Mutations in a helical minibinder against a fungal decarboxylase domain protein

The target is a fungal oxo-4-hydroxy-4-carboxy-5-ureidoimidazoline decarboxylase domain-containing protein: MASLPPISSLPSLDTEERARVLDTLFEPCRQLHTLSVSLLREKTFSAYDELINAVGNQLRGLFESDLESDAKWLDSILSAHPRLGEKKVDSEQSRKEQAQLNQGDPNEAEKLAELNRKYEETFPGLRYVVFVNGRSRPVIMQDMQRRIERGDLRQEKLDAIQAMCDIASDRAKKLGG

The starting design is a 63-residue minibinder: QSLAAFLRYLRERYPDLFELFEEELARGGDMSADERREIYSEAFAEVVHLEQRALRREARRRQ

Predicted complex (target, then binder):
């Protein structure tokens, strides 16, 4: 099982250890390391939720930027999460989260794959990101369909940033951070 | 020559990125020349992004 170091130890860790904290909370992503790894050295946090909020603010900063490179940077970070229903998942935390979701009918797995495809066609460069929070696959698929029908790229990015922060906060609580 | 200058600049300006870049290269003992070139290219692109952001913050502060 992955674990989190005490929040007070982050500035004294080496850079790779701080990068692994980011990978645990969010997902393995080089672009997130570039954005955030020095923040974990340079700022003192009293709790993981404070760190997560600070990273969330950096992501919202990329969202509000008018630079195309910042938009691509944000998109790379948001798409680091595995697709719902993927068989092979890079992150232990994502695997656990998806295992609870994947108790369903194989026919639903095909429908989920099709929804992932349609989502990504509707929002090029994004993957659907949601904090599952114990909800069933049919409920999540209804949410996916609603967001596809809404078709609002800017709101999708804001929702994805918030979902990433909610997921990270849940992970920090479960890992004893 | 230009790689050495880039690495010195990276170490001075972006020390956390320098350490991540060096660790990636150290892990790549079996790495091909093309794979190594890709790592250098990615690091350079990341620095360009950081420099653009720094210049925009400085320009906004002066406006």
């Amino acid at each position: 099982m992955a674990s989190l170091p005490p929040i007070s130890s982050l500035p004294s860790l080496d850079t790779e250890e701080r990068a692994r904290v980011l990978d645990t909370l969010f997902e393995p992503c080089r672009q997130l390391h570039t954005l955030s790894v020095s923040l974990l050295r340079e700022k003192t946090f009293s709790a993981y939720d404070e760190l997560i909020n600070a990273v969330g603010n950096q992501l919202r900063g990329l969202f509000e930027s008018d630079l195309e490179s910042d938009a691509k940077w944000l998109d790379s970070i948001l798409s680091a999460h595995p697709r719902l229903g993927e068989k092979k998942v890079d992150s232990e935390q994502s695997r656990k989260e998806q295992a609870q979701l994947n108790q369903g009918d194989p026919n639903e797995a095909e429908k989920l794959a099709e929804l992932n495809r349609k989502y990504e066609e509707t929002f090029p460069g994004l993957r659907y990101v949601v904090f599952v929070n114990g909800r069933s696959r049919p409920v999540i698929m209804q949410d996916m369909q609603r967001r596809i029908e809404r078709g609002d790229l800017r709101q999708e990015k804001l929702d994805a940033i918030q979902a990433m922060c909610d997921i990270a906060s849940d992970r920090a609580k479960k890992l004893g951070g | 020559q230009s790689l050495a200058a880039f690495l010195r600049y990276l170490r001075e300006r972006y020390p956390d990125l320098f350490e991540l870049f060096e660790e990636e290269l150290a892990r790549g003992g079996d790495m091909s020349a093309d794979e190594r070139r890709e790592i250098y290219s990615e690091a350079f692109a990341e620095v360009v992004h950081l420099e653009q952001r720094a210049l925009r913050r400085e320009a906004r502060r002066r406006q």

The site is mostly helical. Binder helix 2 lies against target T15 and E16, with binder D16 reaching target R18 and R41. Binder helix 3 runs from target R30 and T34, past the hydrophobic L62 and W73, to the acidic D66 and D70. All structures and binding effects here are computational predictions, which only experiments could confirm. Each design is made from the best design so far and compared with it, and mutations always refer to the binder.

L50Q is inferior to the starting design by the score. The leucine rests against target T34 and W73, whereas the glutamine variant cannot be placed reliably on the target. A polar amide is probably a poor substitute for that nonpolar packing.

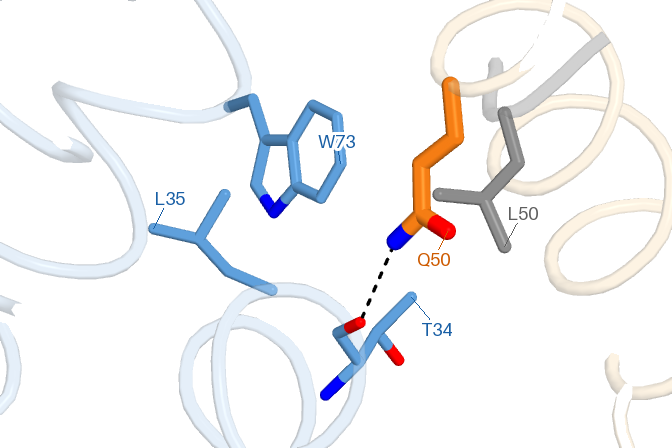
L50Q beside target T34, L35 and W73, with the old side chain in gray, the new one in orange and target residues in blue. Only one of the repeated predictions is pictured each time, with dashes for its possible hydrogen bonds; only those that persist from model to model count as bonds in the text.

D16L also scores as inferior. The aspartate forms salt bridges with target R18 and R41, hydrogen-bonds to T15 and lies against V37. Leucine can make none of the polar interactions, which may be why no dependable binding mode emerges.

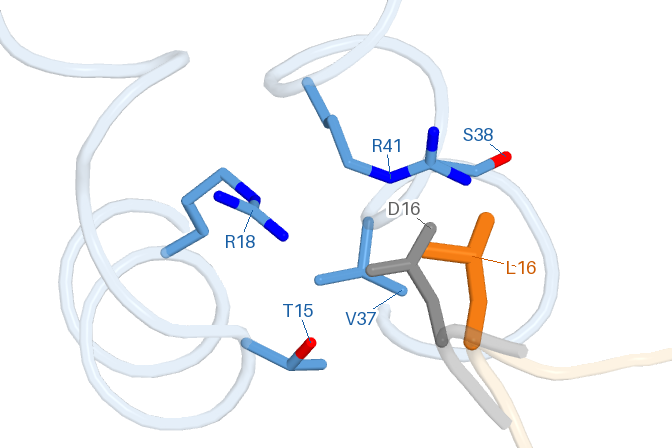
D16L overlaid on the earlier pose, with target T15, R18, V37, S38 and R41.

H49I leaves the score about level and is not kept. The histidine touches target S69 and W73. The position of the isoleucine variant is uncertain, so contacts cannot explain the tie.

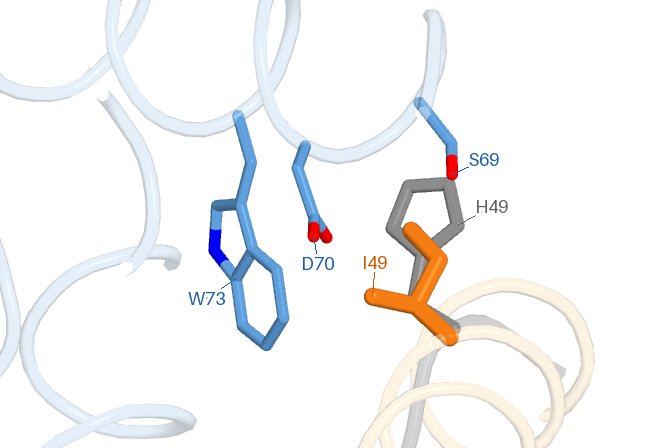
H49I with target S69, D70 and W73.

With D16T, the design is inferior by the score. Threonine can still form hydrogen bonds, but it lacks the charge that pairs aspartate with target R18 and R41. The modelled complex is unreliable, though the result suggests that polarity alone is not enough here.

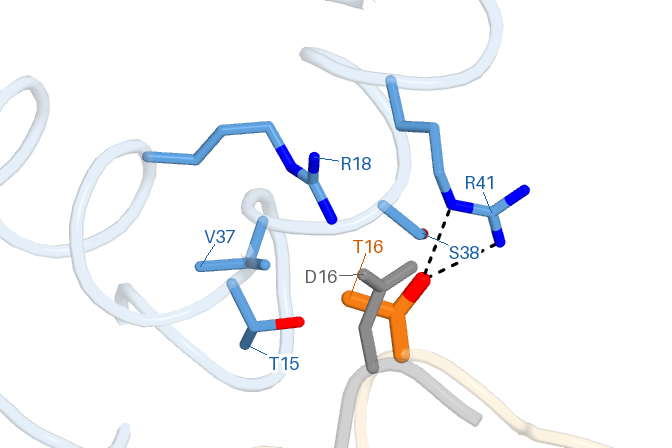
D16T among target T15, R18, V37, S38 and R41.

I39V makes no real difference to the score and is set aside. This helix 3 isoleucine only grazes target R30, and the shorter valine has no lasting contact, so little seems to be at stake.

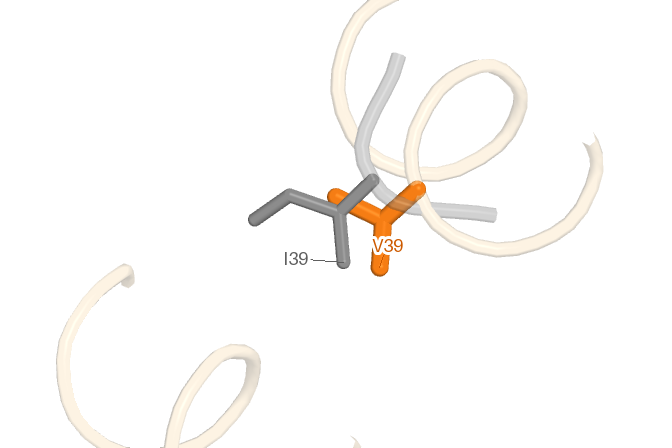
I39V, with no target residue near enough to draw.

The combination D16L/E24D/A43R is inferior by the score. It removes the charge facing target R18 and R41, shortens an acid paired with target R30, and puts a positive side chain where alanine brushed that same arginine. The binder's placement becomes doubtful. D16L is already harmful alone, and the effects of the other two cannot be separated.

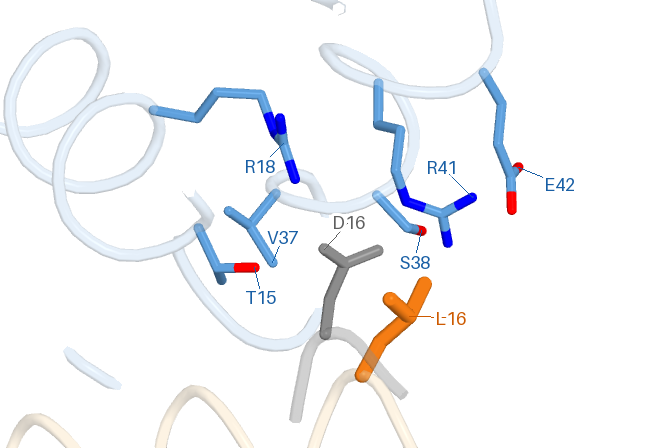
D16L from the triple mutant, overlaid on the earlier pose near target T15, R18, R41 and E42.

A43P is likewise inferior. The alanine has only marginal contact with target R30, and the proline variant yields no trustworthy complex. Proline lacks the backbone NH that a helix needs, so distortion of helix 3 is a plausible cause.

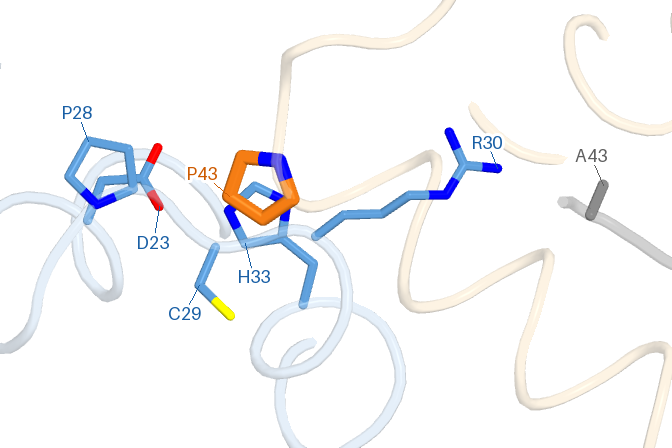
A43P superimposed on the earlier pose, with target D23, P28, C29, R30 and H33.

D16T/Q52T/R53Y scores as inferior to the starting design. It gives up the charges that link binder D16 to target R18 and R41 and binder R53 to target D70, while altering a glutamine that skims target L67 and S69. The new contacts cannot be read with confidence. D16T may be enough to explain the loss, since it is also inferior alone.

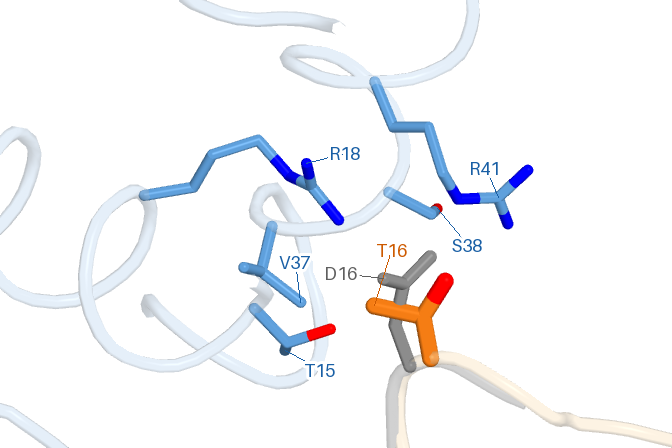
D16T from the triple mutant, laid over the earlier pose beside target T15, R18 and R41.

E46S is superior by the score and becomes the best design so far. The helix 3 glutamate forms a salt bridge with target R30 and both touches and hydrogen-bonds to target T34. Serine keeps the T34 interactions without the bridge. Elsewhere, binder L17 loses its contact with target T34, and binder R53 parts from target D70. A small hydroxyl side chain may fit more comfortably against the target helix, but these losses offer no clear explanation for the gain.

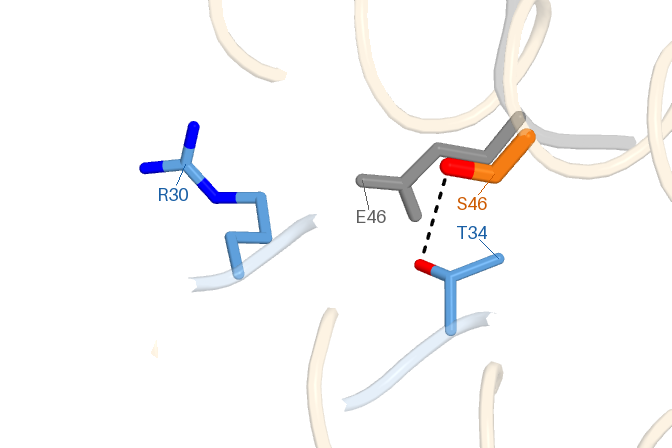
E46S next to target R30 and T34.

Adding E42P makes the design far inferior by the score. Binder E42 lies against target R30 and pairs with its charge, while the proline variant has no convincing placement. Proline removes the acid and probably disturbs helix 3 as well.

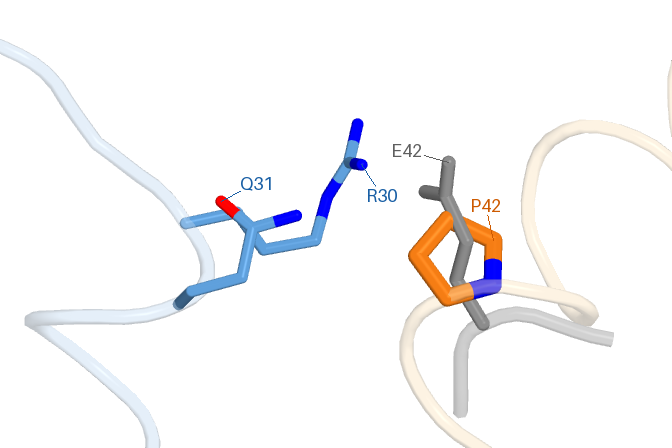
E42P overlaid on the earlier pose, with target R30 and Q31.

Q52A scores about the same as the E46S design and is not retained. In that design the glutamine touches target L67 and hydrogen-bonds to S69, whereas alanine only just reaches L67. These contacts appear dispensable.

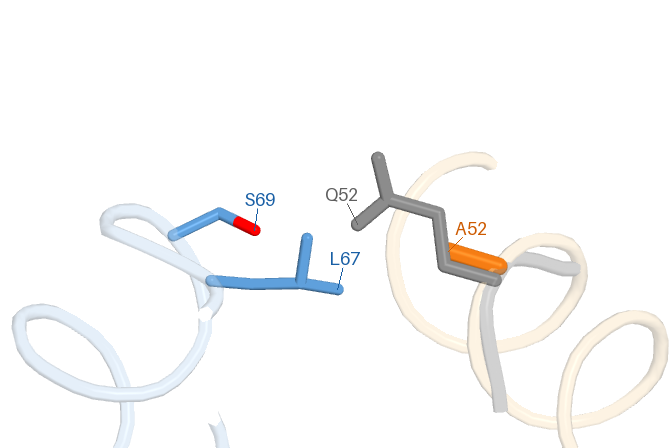
Q52A beside target L67 and S69.

H49F is far superior by the score and is carried forward with E46S. The histidine meets target S69 and W73, but phenylalanine settles among target T34, L35, L62, D70 and W73. Binder S46 also gains contact with target W73, and binder R56 switches its salt bridge from target D70 to D66. A large, flat, nonpolar ring seems to fill this largely hydrophobic patch well. Isoleucine brings no gain here in the starting design, which suggests that shape matters along with hydrophobicity.

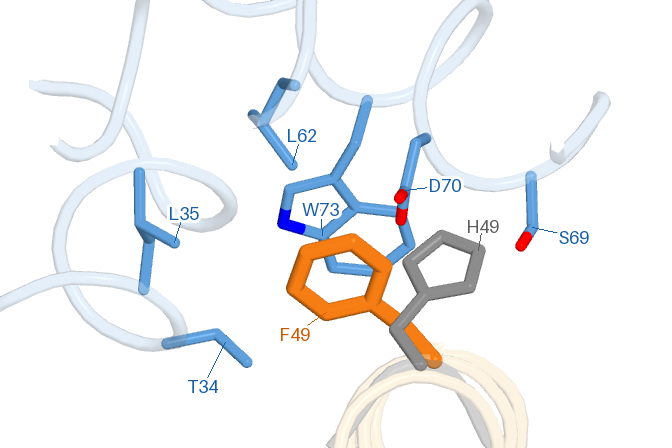
H49F with target T34, L35, L62, S69, D70 and W73.

R53W is inferior to the E46S/H49F design by the score. The arginine makes only glancing contact with target L35, L62 and D70, while tryptophan lies against L35, Q58, G61 and L62. However, binder F49 loses target T34, binder L20 loses target H33, and binder R56 loses its bridge to target D66. The bulky ring may gain its own packing by shifting the rest of the interface.

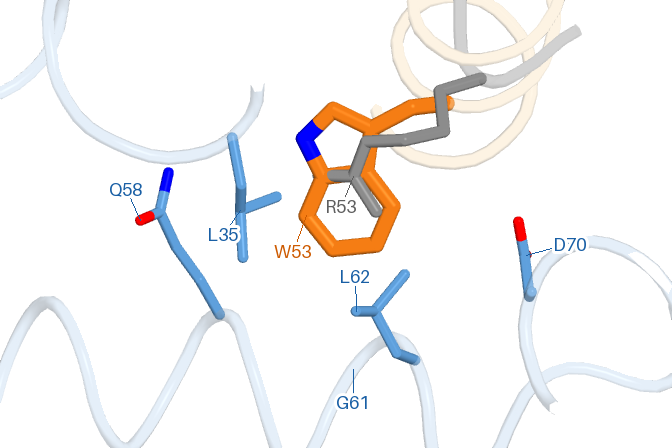
R53W near target L35, Q58, G61, L62 and D70.

The score rates F21E far inferior. Both side chains at this helix 2 position scarcely reach target R30, so the effect looks indirect. Binder D16 loses its hold on target T15 and V37, comes against target R41 and ends up near the like charge of target E42. One reading is that a hydrophobic residue at binder position 21 helps hold helix 2 in place.

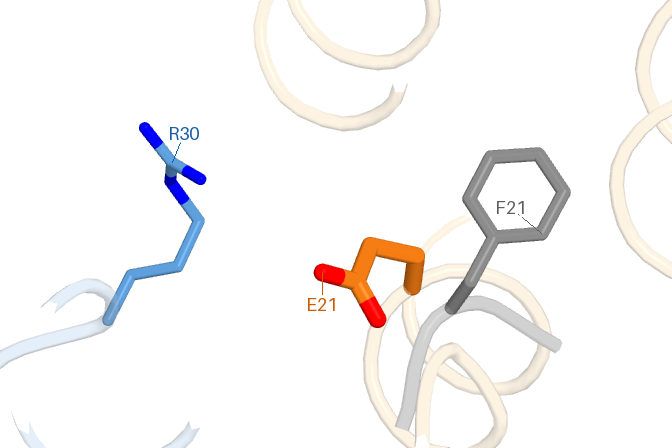
F21E and target R30.

R56G is roughly even with the best design so far and is not adopted. Glycine gives up the salt bridge to target D66 and most of the contact with L67, while binder R53 gains packing against target L35. Either this end of helix 3 contributes little or the new contact compensates.

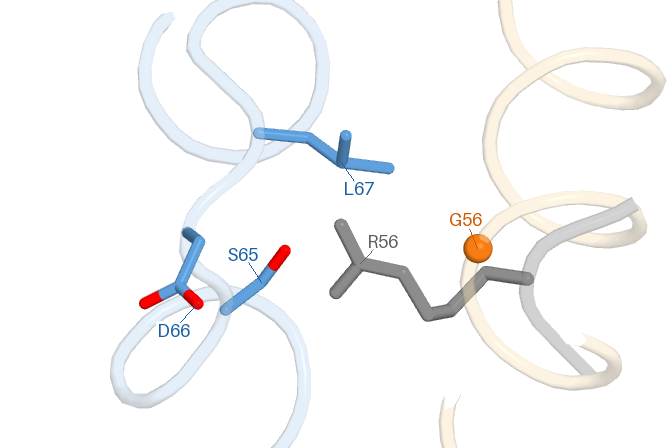
R56G beside target S65, D66 and L67.

L50T comes out inferior by the score. Leucine sits against target T34, which the shorter threonine hardly reaches, although binder L17 regains contact there. Together with L50Q, this points to a preference for a sizeable nonpolar side chain.

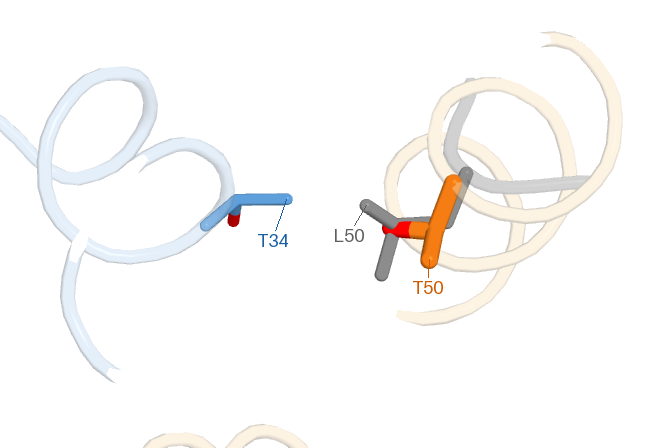
L50T and target T34.

D16E leaves the score essentially unchanged, so the aspartate stays. Glutamate preserves the salt bridges to target R18 and R41 and touches T15 and S38, though it no longer hydrogen-bonds to them. Bridges also form from binder R27 to target E16 and from binder R53 to target D70. Set against the leucine and threonine results, the tie suggests that negative charge is the main requirement.

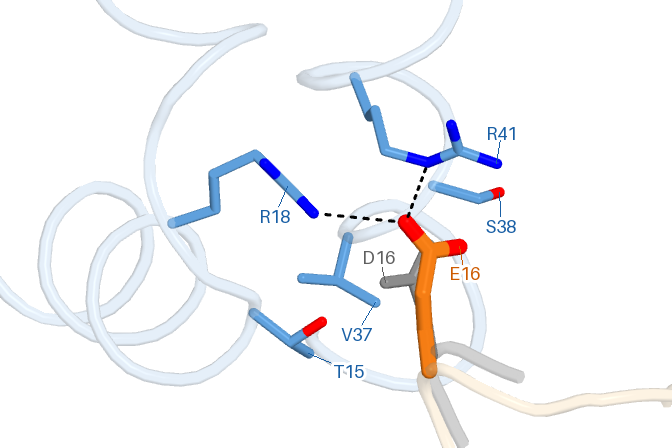
D16E among target T15, R18, V37, S38 and R41.

L10A/E42P/Q52A is inferior by the score. Binder position 10, in helix 1, has no persistent target contact before or after. The proline still touches target R30 but cannot form the salt bridge, and binder A52 lacks the hydrogen bond to target S69. Binder D16 also loses packing against target T15 and V37. The single mutants make E42P the likeliest cause, although L10A could affect the fold.

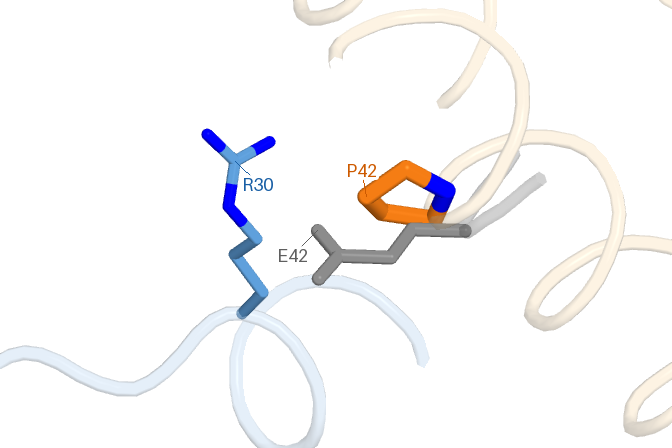
E42P from the triple mutant, beside target R30.

F21L/A26R/A45E is superior by the score, and all three mutations are kept. Binder L21 gives up the phenylalanine's faint contact with target R30 but remains hydrophobic. The two alanines, which have little or no target contact, become charged partners: binder R26 bridges to target E16, and binder E45 to target R30. That arginine also gains a backbone hydrogen bond with binder E42 and loses its bridge to binder E24. Binder L17 returns to target T34, and binder D16 trades its hydrogen bond to target S38 for packing. The new charge pairs plausibly help, but no mutation can be credited individually.

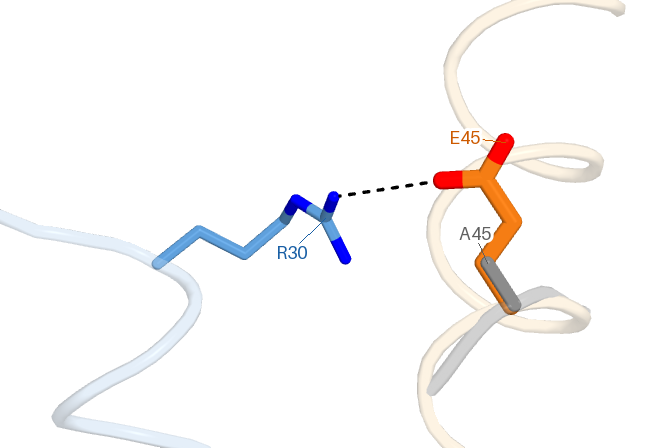
A45E from the triple mutant, beside target R30.

The best design overall is F21L/A26R/A45E/E46S/H49F, which is far superior to the start by the score and has a confidently predicted interface: QSLAAFLRYLRERYPDLFELLEEELRRGGDMSADERREIYSEAFESVVFLEQRALRREARRRQ

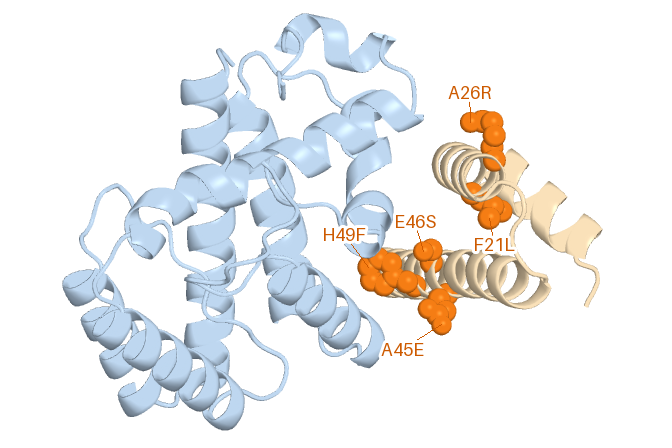
The final complex, with the target in pale blue, the binder in pale orange and side chains that differ from the start as orange spheres.

Against this target, the predictions favor a binder with an acid at position 16, facing target R18 and R41, and a phenylalanine at 49, among target L35, L62 and W73. Around target T34, they prefer serine to glutamate at binder position 46 and leucine to polar residues at 50. Acids at binder positions 42 and 45 near target R30, and an arginine at 26 near target E16, also accompany the best predicted binding, though 26 and 45 are tested only in combination. Binder positions 39, 52 and 56 tolerate smaller side chains. The predictions argue against a neutral residue at 16, glutamate in place of the hydrophobic residue at 21, tryptophan at 53, and proline at 42 or 43 in helix 3.